Designing a nanobody against an Oceanospirillaceae histidine kinase

The binder covered a helical surface of this Oceanospirillaceae histidine kinase, where methionine, leucine and valine side chains lay beside several acidic residues. The structures and effects described here are computational: each verdict came from a prediction, and nothing was measured in an assay.

Target sequence, possibly a single domain of the protein: MSQLAAHFDQEALSMLQEVMDDEFPELVDVYLRDSDQRLPLLHQAIAAESADDIRELAHSFKGASSNVSAHVLAELCFGLEKAGRDNELANVQEQLSDIEREYHQVKSLLQGMING

Starting nanobody: EVQLVESGGGLVQAGGSLRLSCAASGSIFSFIAERWYRQAPGKQRELVASILLQRETKYVDSVKGRFTISRDNAENTLYLQMNSLKPEDTAVYYCWDFTQGPGPKEYWGQGTQVTVSS

Folding the sequences together gives this model.
Amino acid sequence: MSQLAAHFDQEALSMLQEVMDDEFPELVDVYLRDSDQRLPLLHQAIAAESADDIRELAHSFKGASSNVSAHVLAELCFGLEKAGRDNELANVQEQLSDIEREYHQVKSLLQGMING
Amino acid sequence: EVQLVESGGGLVQAGGSLRLSCAASGSIFSFIAERWYRQAPGKQRELVASILLQRETKYVDSVKGRFTISRDNAENTLYLQMNSLKPEDTAVYYCWDFTQGPGPKEYWGQGTQVTVSS
Repeated sequence: MSQLAAHFDQEALSMLQEVMDDEFPELVDVYLRDSDQRLPLLHQAIAAESADDIRELAHSFKGASSNVSAHVLAELCFGLEKAGRDNELANVQEQLSDIEREYHQVKSLLQGMING
Repeated sequence: EVQLVESGGGLVQAGGSLRLSCAASGSIFSFIAERWYRQAPGKQRELVASILLQRETKYVDSVKGRFTISRDNAENTLYLQMNSLKPEDTAVYYCWDFTQGPGPKEYWGQGTQVTVSS
């Protein structure tokens, strides 16, 4: 299994690259800048035990990750969104740790695609 | 089913202005990228303007400072404001939208004619 296949929907990513053409690096830059800002806000929402903020931030992160074909990260974000929606906050720190690990892999791979 | 319908084209004298609209109908979803293309008779279709993630805009050099792409999310409509029009802007203008959900898909409008007389 390729490194990309472990984290992305490769068919969707390939079409995204083709369609976006020379705009693909800009799409990646916007996604990474926005997502780097989402992580501290999620930590803050979890510390505040704000289920509504967790849901909204996770929903936004899920949508953004889907836009760059990062389906694994999007599924993790959906799990956190659901936790916030259902006000089931017992495991949200663990869920955020999983999201951070996956995001760092996604970020590294996307950066490699635009710098290669 | 998403459908894109362009409007706002017409005949205008050089130096004039037009605003093109591209209304999207059907299922509601987020577009990753939206573009205006144009095709003059006997020429290949060319990119005119794009908007990325509903905020980052780009333009081909020949229209910079004269054309503005924008979006109204409440009306689900993409716009192209065209000022200081020149005869070389004469073309059929097409809107284009791209989404990843549900799955990757491109959408094209039918085109609207813009004719700029000298």

Numbering runs sequentially along each chain, without an antibody scheme. At the start, the binder's CDR1 reached target L16, M20, L27 and N67, CDR2 lay along E23 to D34, and CDR3 covered A12 to V19 and touched N67 and S69. Each design was made from the best one so far, the baseline, and compared with it. All mutations are in the binder.

1. With R35→V/K105→F, predicted affinity fell sharply. Binder R35 had formed a salt bridge with target E23 and a hydrogen bond to the V19 backbone, while K105 only grazed target M15. Valine can make neither of arginine's bonds, so their loss is the likelier cause, but the mutations came together and the variant had no reliable pose to inspect.

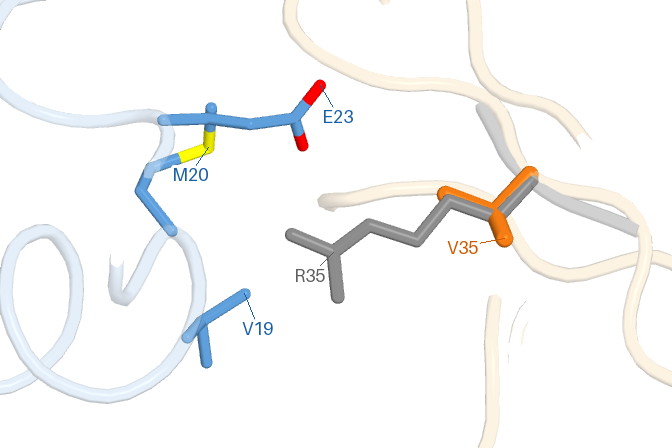
R35→V overlaid on the earlier pose near target V19, M20 and E23, with the old side chain gray, the new one orange and target residues blue. In every panel, a dashed line is a polar contact in that particular model; the text follows the consensus of the predictions, so the two can differ.

2. L53→F left predicted affinity about level. The ring kept leucine's contacts with target L27 and V30 and added N67, but binder I32 lost its packing on L27. One contact may simply have offset the other, and the starting design remained the baseline.

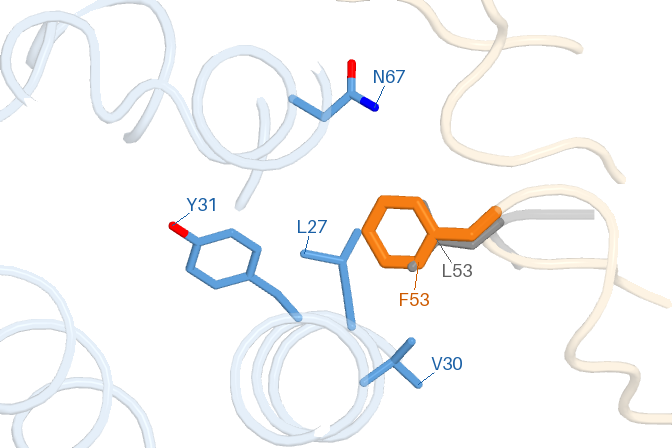
L53→F beside target L27, V30, Y31 and N67.

3. Predicted affinity fell with R55→A/P104→A. Binder R55 had packed on target V30 and paired with D34, whereas alanine made no steady contact. At 104, alanine kept target M15 but lost A12, and binder Q100 also came off target N67. Both mutations trimmed the interface, so either could have contributed.

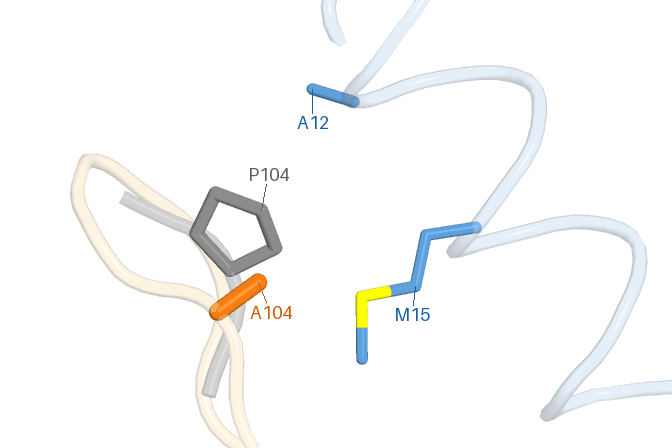
P104→A beside target A12 and M15.

4. F31→Y/L52→F raised predicted affinity. Binder L52 had packed on target E26 and L27, and phenylalanine extended this to M20, E23 and V30. A broad ring can cover both nonpolar side chains and the carbon stems of glutamates, which probably suited this mixed patch. Binder L53 also reached target Y31, and binder E56 no longer sat close to the like charge of target E26. The new tyrosine at binder position 31 only brushed target N67, so the contacts pointed to F52, although it was not tested alone. Both mutations entered the baseline.

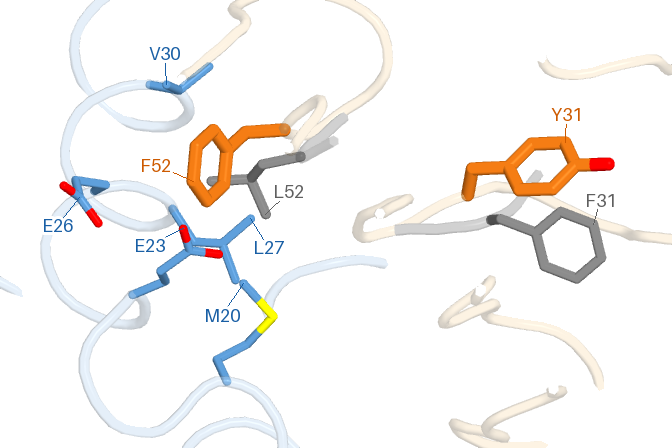
L52→F and F31→Y, with target M20, E23, E26, L27 and V30.

5. For I32→V/F98→W, predicted affinity dropped. Valine, one carbon shorter than isoleucine, kept target N67 but lost L16 and L27. Tryptophan kept target V19 and picked up M15, while giving up L16 and M20. Neither position now packed on L16, and new backbone hydrogen bonds elsewhere apparently did not make up for the thinner hydrophobic cover.

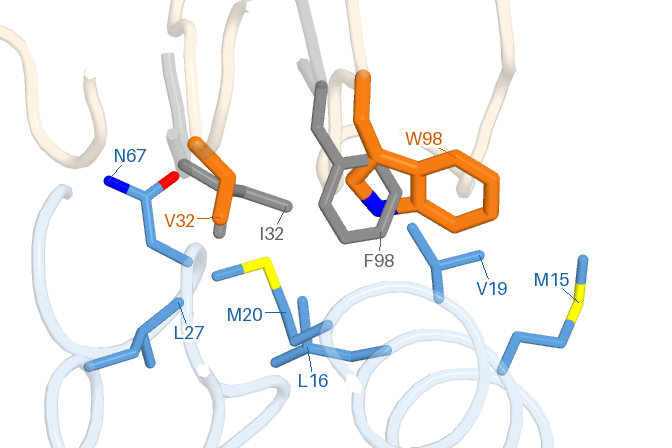
F98→W and I32→V, with target M15, L16, V19, M20, L27 and N67.

6. Q100→N alone produced a large fall in predicted affinity. The shorter amide kept the hydrogen bond to the backbone of target S66 and moved its packing from S66 to N67, while binder F52 lost target V30. These modest shifts did not explain the size of the fall.

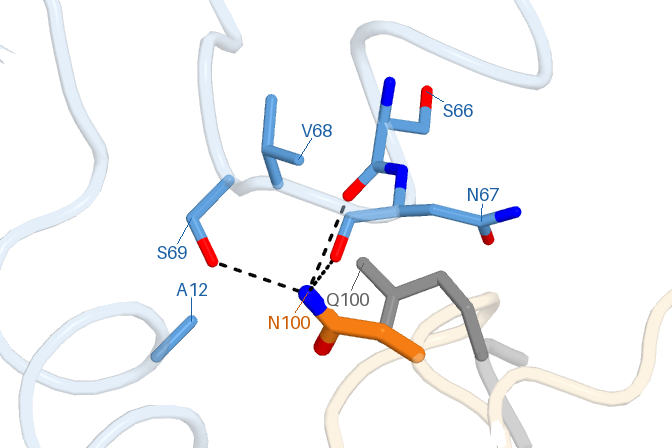
Q100→N near target A12, S66, N67, V68 and S69.

7. Predicted affinity fell steeply with Y31→M/F98→Y. Methionine lost the light touch on target N67, and tyrosine at 98 kept target L16 and V19 but exchanged M20 for M15. Binder F52 and L53 lost contacts too. A hydroxyl may be awkward on such a nonpolar patch, though its effect could not be separated from that of the methionine.

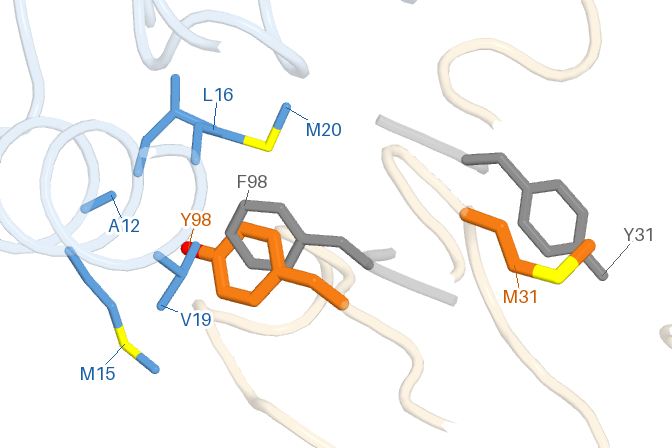
F98→Y and Y31→M, with target A12, M15, L16, V19 and M20.

8. P104→S/K105→R also lowered predicted affinity greatly. Serine still contacted target A12 and M15, and arginine grazed M15 just as lysine had. Farther away, binder F52 lost target V30, and binder L53 lost target Y31 and N67. The local contacts explained little, although a small polar serine may be a poorer partner for alanine and methionine than proline's carbon ring.

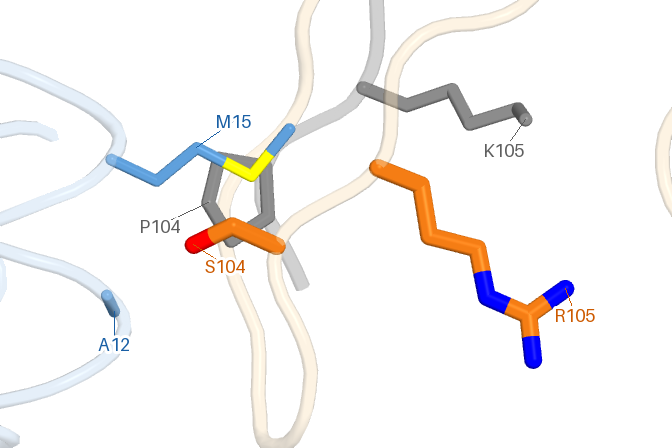
P104→S and K105→R beside target A12 and M15.

9. With I32→S/F52→Y, predicted affinity declined. Serine gained a hydrogen bond to the backbone of target N67 but gave up L16 and L27. Tyrosine hydrogen-bonded to target E23 and lost L27 and V30, while binder S50 lost its own bond to E23. Exchanging hydrophobic packing for polar contacts seemed a poor trade, particularly around L27.

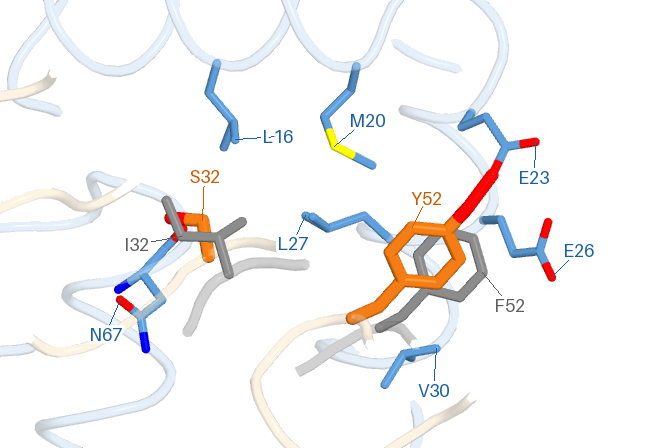
F52→Y and I32→S, with target L16, M20, E23, E26, L27, V30 and N67.

10. R55→Q/E56→K sent predicted affinity far down. Glutamine only skimmed target V30, R33 and D34, where arginine had packed and formed a salt bridge. Lysine exchanged glutamate's contacts with target V30 and R33 for packing and a salt bridge on E26. Binder F52 also came off target L27 and V30. The new charge pair looked sensible, but V30 had lost much of its cover, which may have mattered more.

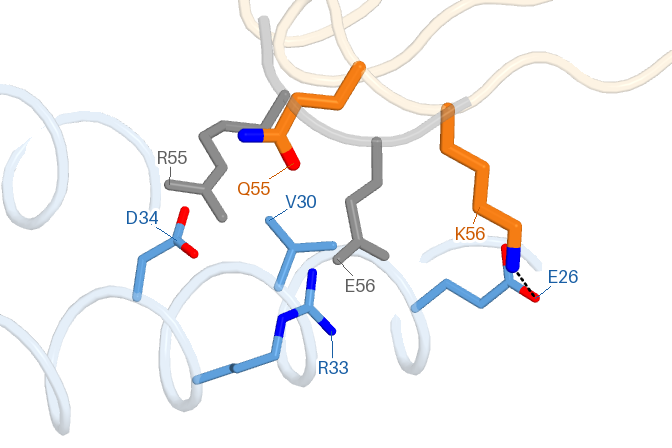
R55→Q and E56→K, with target E26, V30, R33 and D34.

11. A large drop in predicted affinity followed F52→R/E56→W. Arginine kept target M20 and formed a salt bridge with E23, but lost E26, L27 and V30. Tryptophan packed on target E26 instead of V30 and R33. The pose shifted, and binder R35 lost its bridge to target E23, so the new arginine seemed to displace an existing partner while sacrificing the ring's packing.

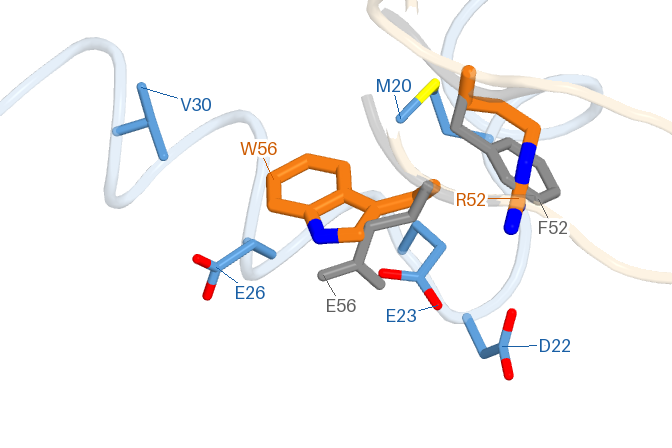
F52→R and E56→W, with the old binder overlaid on the new pose near target M20, D22, E23, E26 and V30.

12. Predicted affinity plunged with S50→A/F98→N. Binder S50 had hydrogen-bonded to target E23, and F98 had packed on L16, V19 and M20. Alanine has no hydroxyl, and asparagine is a small polar substitute for a phenyl ring. Either loss could have mattered, and no dependable pose emerged to show the new contacts.

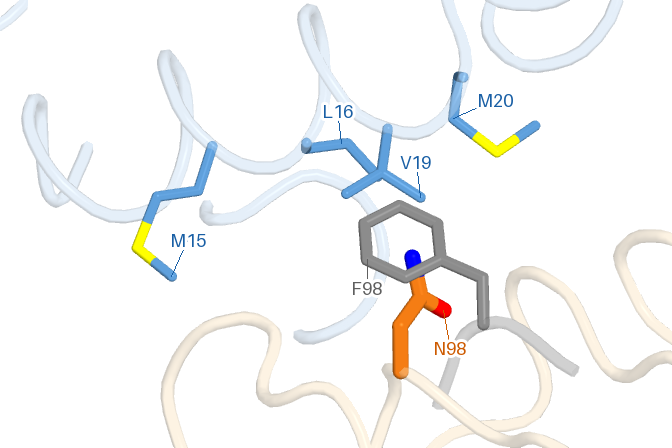
F98→N near target M15, L16, V19 and M20.

13. R55→L raised predicted affinity. Leucine kept arginine's packing on target V30 and D34 and gave up the salt bridge with D34, with no contact changes elsewhere. The bridge was therefore dispensable in the model. A compact nonpolar side chain may cover V30 at less cost than a long, charged one, consistent with the weak contact made by alanine and glutamine here. L55 joined the baseline.

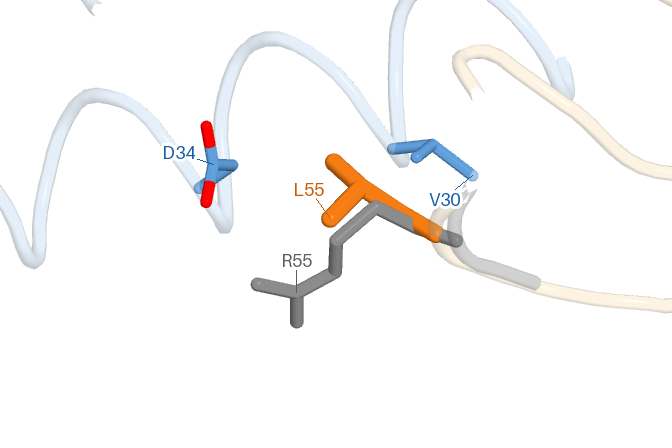
R55→L beside target V30 and D34.

14. With F52→M/E106→D, predicted affinity fell heavily. Methionine retained target E23, E26 and L27 but missed M20 and V30, at opposite ends of the ring's footprint. The shorter aspartate lost target V19 and only brushed M15. Binder S30, I32 and R35 also lost contacts, so the damage was spread out and could not be assigned to one mutation.

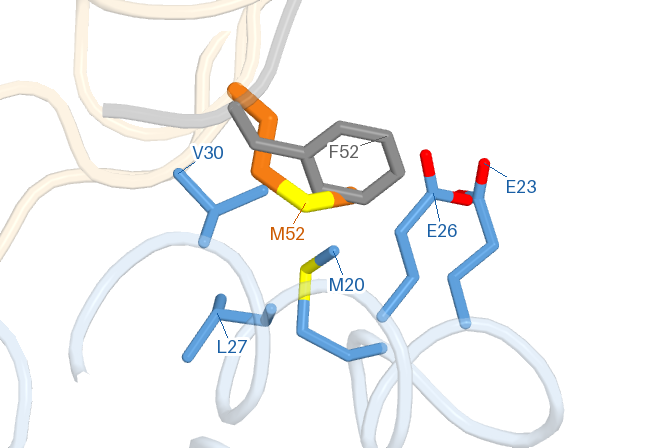
F52→M among target M20, E23, E26, L27 and V30.

15. F52→H/L53→I brought a steep fall in predicted affinity. Histidine packed only on target M20 and hydrogen-bonded to E23. Isoleucine just grazed target L27 and N67, where leucine had packed on both as well as on V30 and Y31. Binder I32 lost target L16 and L27 too. A smaller polar ring beside a side chain that branches near the backbone probably fitted this surface poorly.

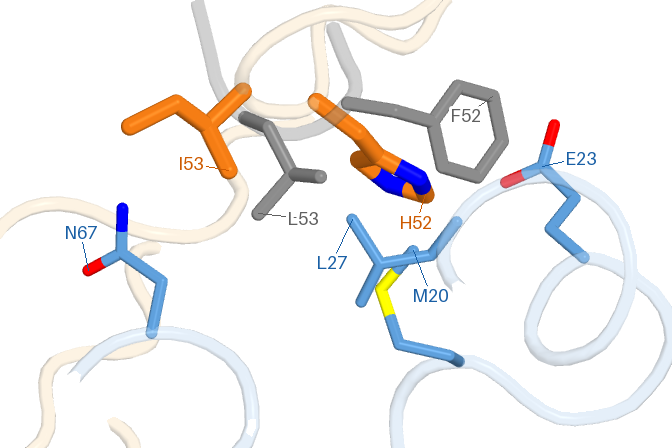
F52→H and L53→I, with the old binder overlaid on the new pose near target M20, E23, L27 and N67.

16. Predicted affinity rose with Q100→N/P104→L. Asparagine kept the bond to the target S66 backbone and added hydrogen bonds to S66 and N67. Leucine packed on target A12 and M15 as proline had, perhaps more fully. Since Q100→N alone had done badly in design 6, its value apparently depended on context. Replacing proline may have let CDR3 settle differently, but L55 was also present now, and P104→L was never tested alone. Both mutations were carried forward.

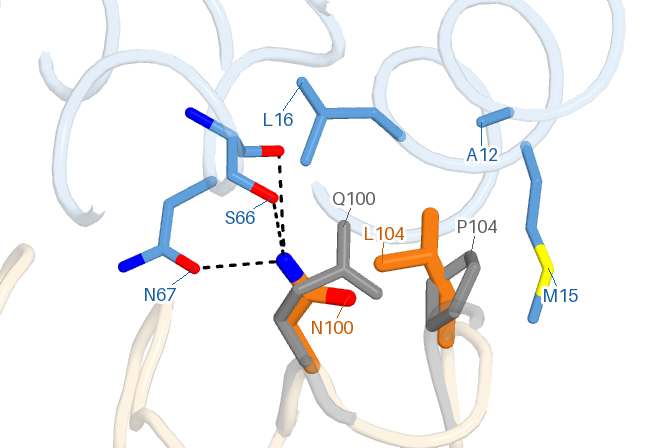
P104→L and Q100→N, with target A12, M15, L16, S66 and N67.

17. E56→A made little difference to predicted affinity. Alanine still packed on target V30 but could not form glutamate's salt bridge with R33, suggesting that this charge pair contributed little overall. The baseline kept E56.

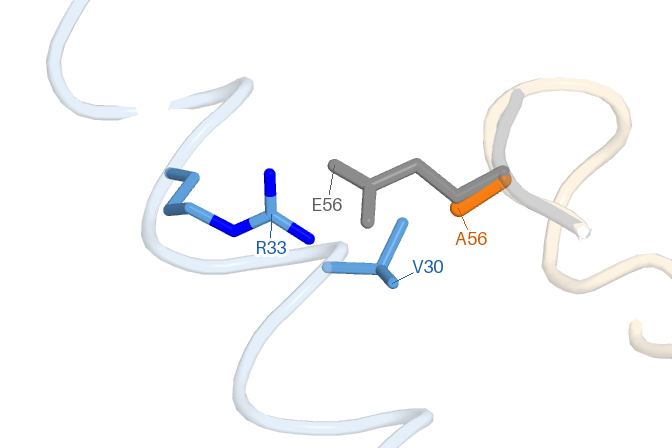
E56→A beside target V30 and R33.

18. For F52→Y/F98→D, predicted affinity fell drastically. The two phenylalanines had together covered target residues from L16 to V30, and the variant gave no trustworthy pose. Placing a charge against target L16, V19 and M20 was probably costly, though tyrosine at 52 had also been part of the decline in design 9.

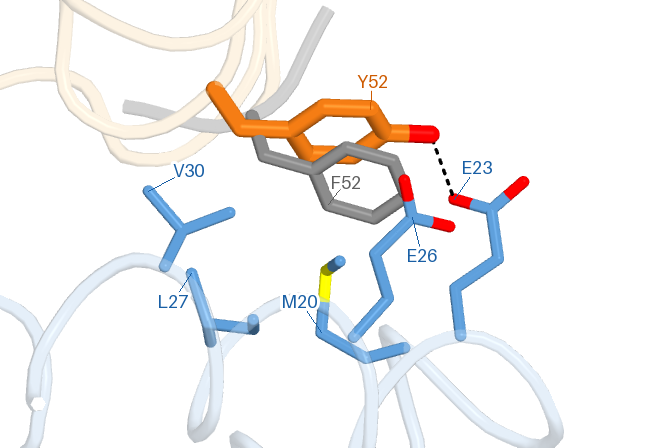
F52→Y near target M20, E23, E26, L27 and V30.

19. Predicted affinity held steady with E56→D. Aspartate preserved the packing on target V30 and the salt bridge with R33, while sitting near the like charge of E26. Together with the alanine result, this suggested a fairly tolerant position, and the baseline stayed as it was.

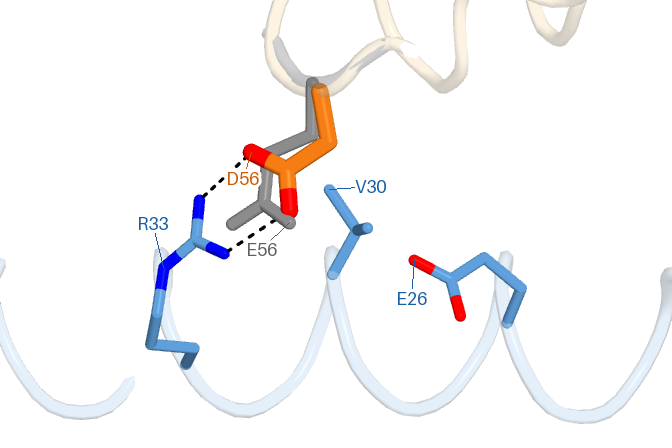
E56→D near target E26, V30 and R33.

The best overall was design 16, with a confidently modelled interface and a predicted affinity far above that of the start. It carried F31→Y/L52→F/R55→L/Q100→N/P104→L.

Final nanobody: EVQLVESGGGLVQAGGSLRLSCAASGSIFSYIAERWYRQAPGKQRELVASIFLQLETKYVDSVKGRFTISRDNAENTLYLQMNSLKPEDTAVYYCWDFTNGPGLKEYWGQGTQVTVSS

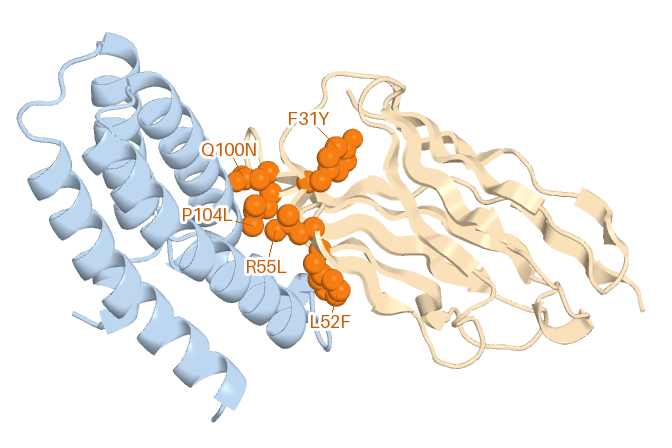
The whole final complex, with the target pale blue, the binder pale orange and side chains that differ from the start as orange spheres.

Against this target, the predictions favor continuous hydrophobic cover along the helical face. That means phenylalanine at binder position 52 spanning target M20 to V30, phenylalanine at 98 on L16, V19 and M20, and isoleucine at 32 reaching L16 and L27. Leucine suits 53, where phenylalanine is also tolerated, and 55, against target V30 and D34. Among polar contacts, the predictions favor keeping binder R35 and S50 on target E23. Asparagine at 100, bonding to target S66 and N67, is favored only in the final setting, with leucine at 104 over target A12 and M15. Binder position 56 accepts alanine or either acid.

The predictions argue against shrinking binder position 32, putting polar or charged groups at 52 or 98, and giving up packing to gain a salt bridge or hydrogen bond. Most of those warnings come from paired mutations, so they apply more firmly to the pattern than to any single substitution.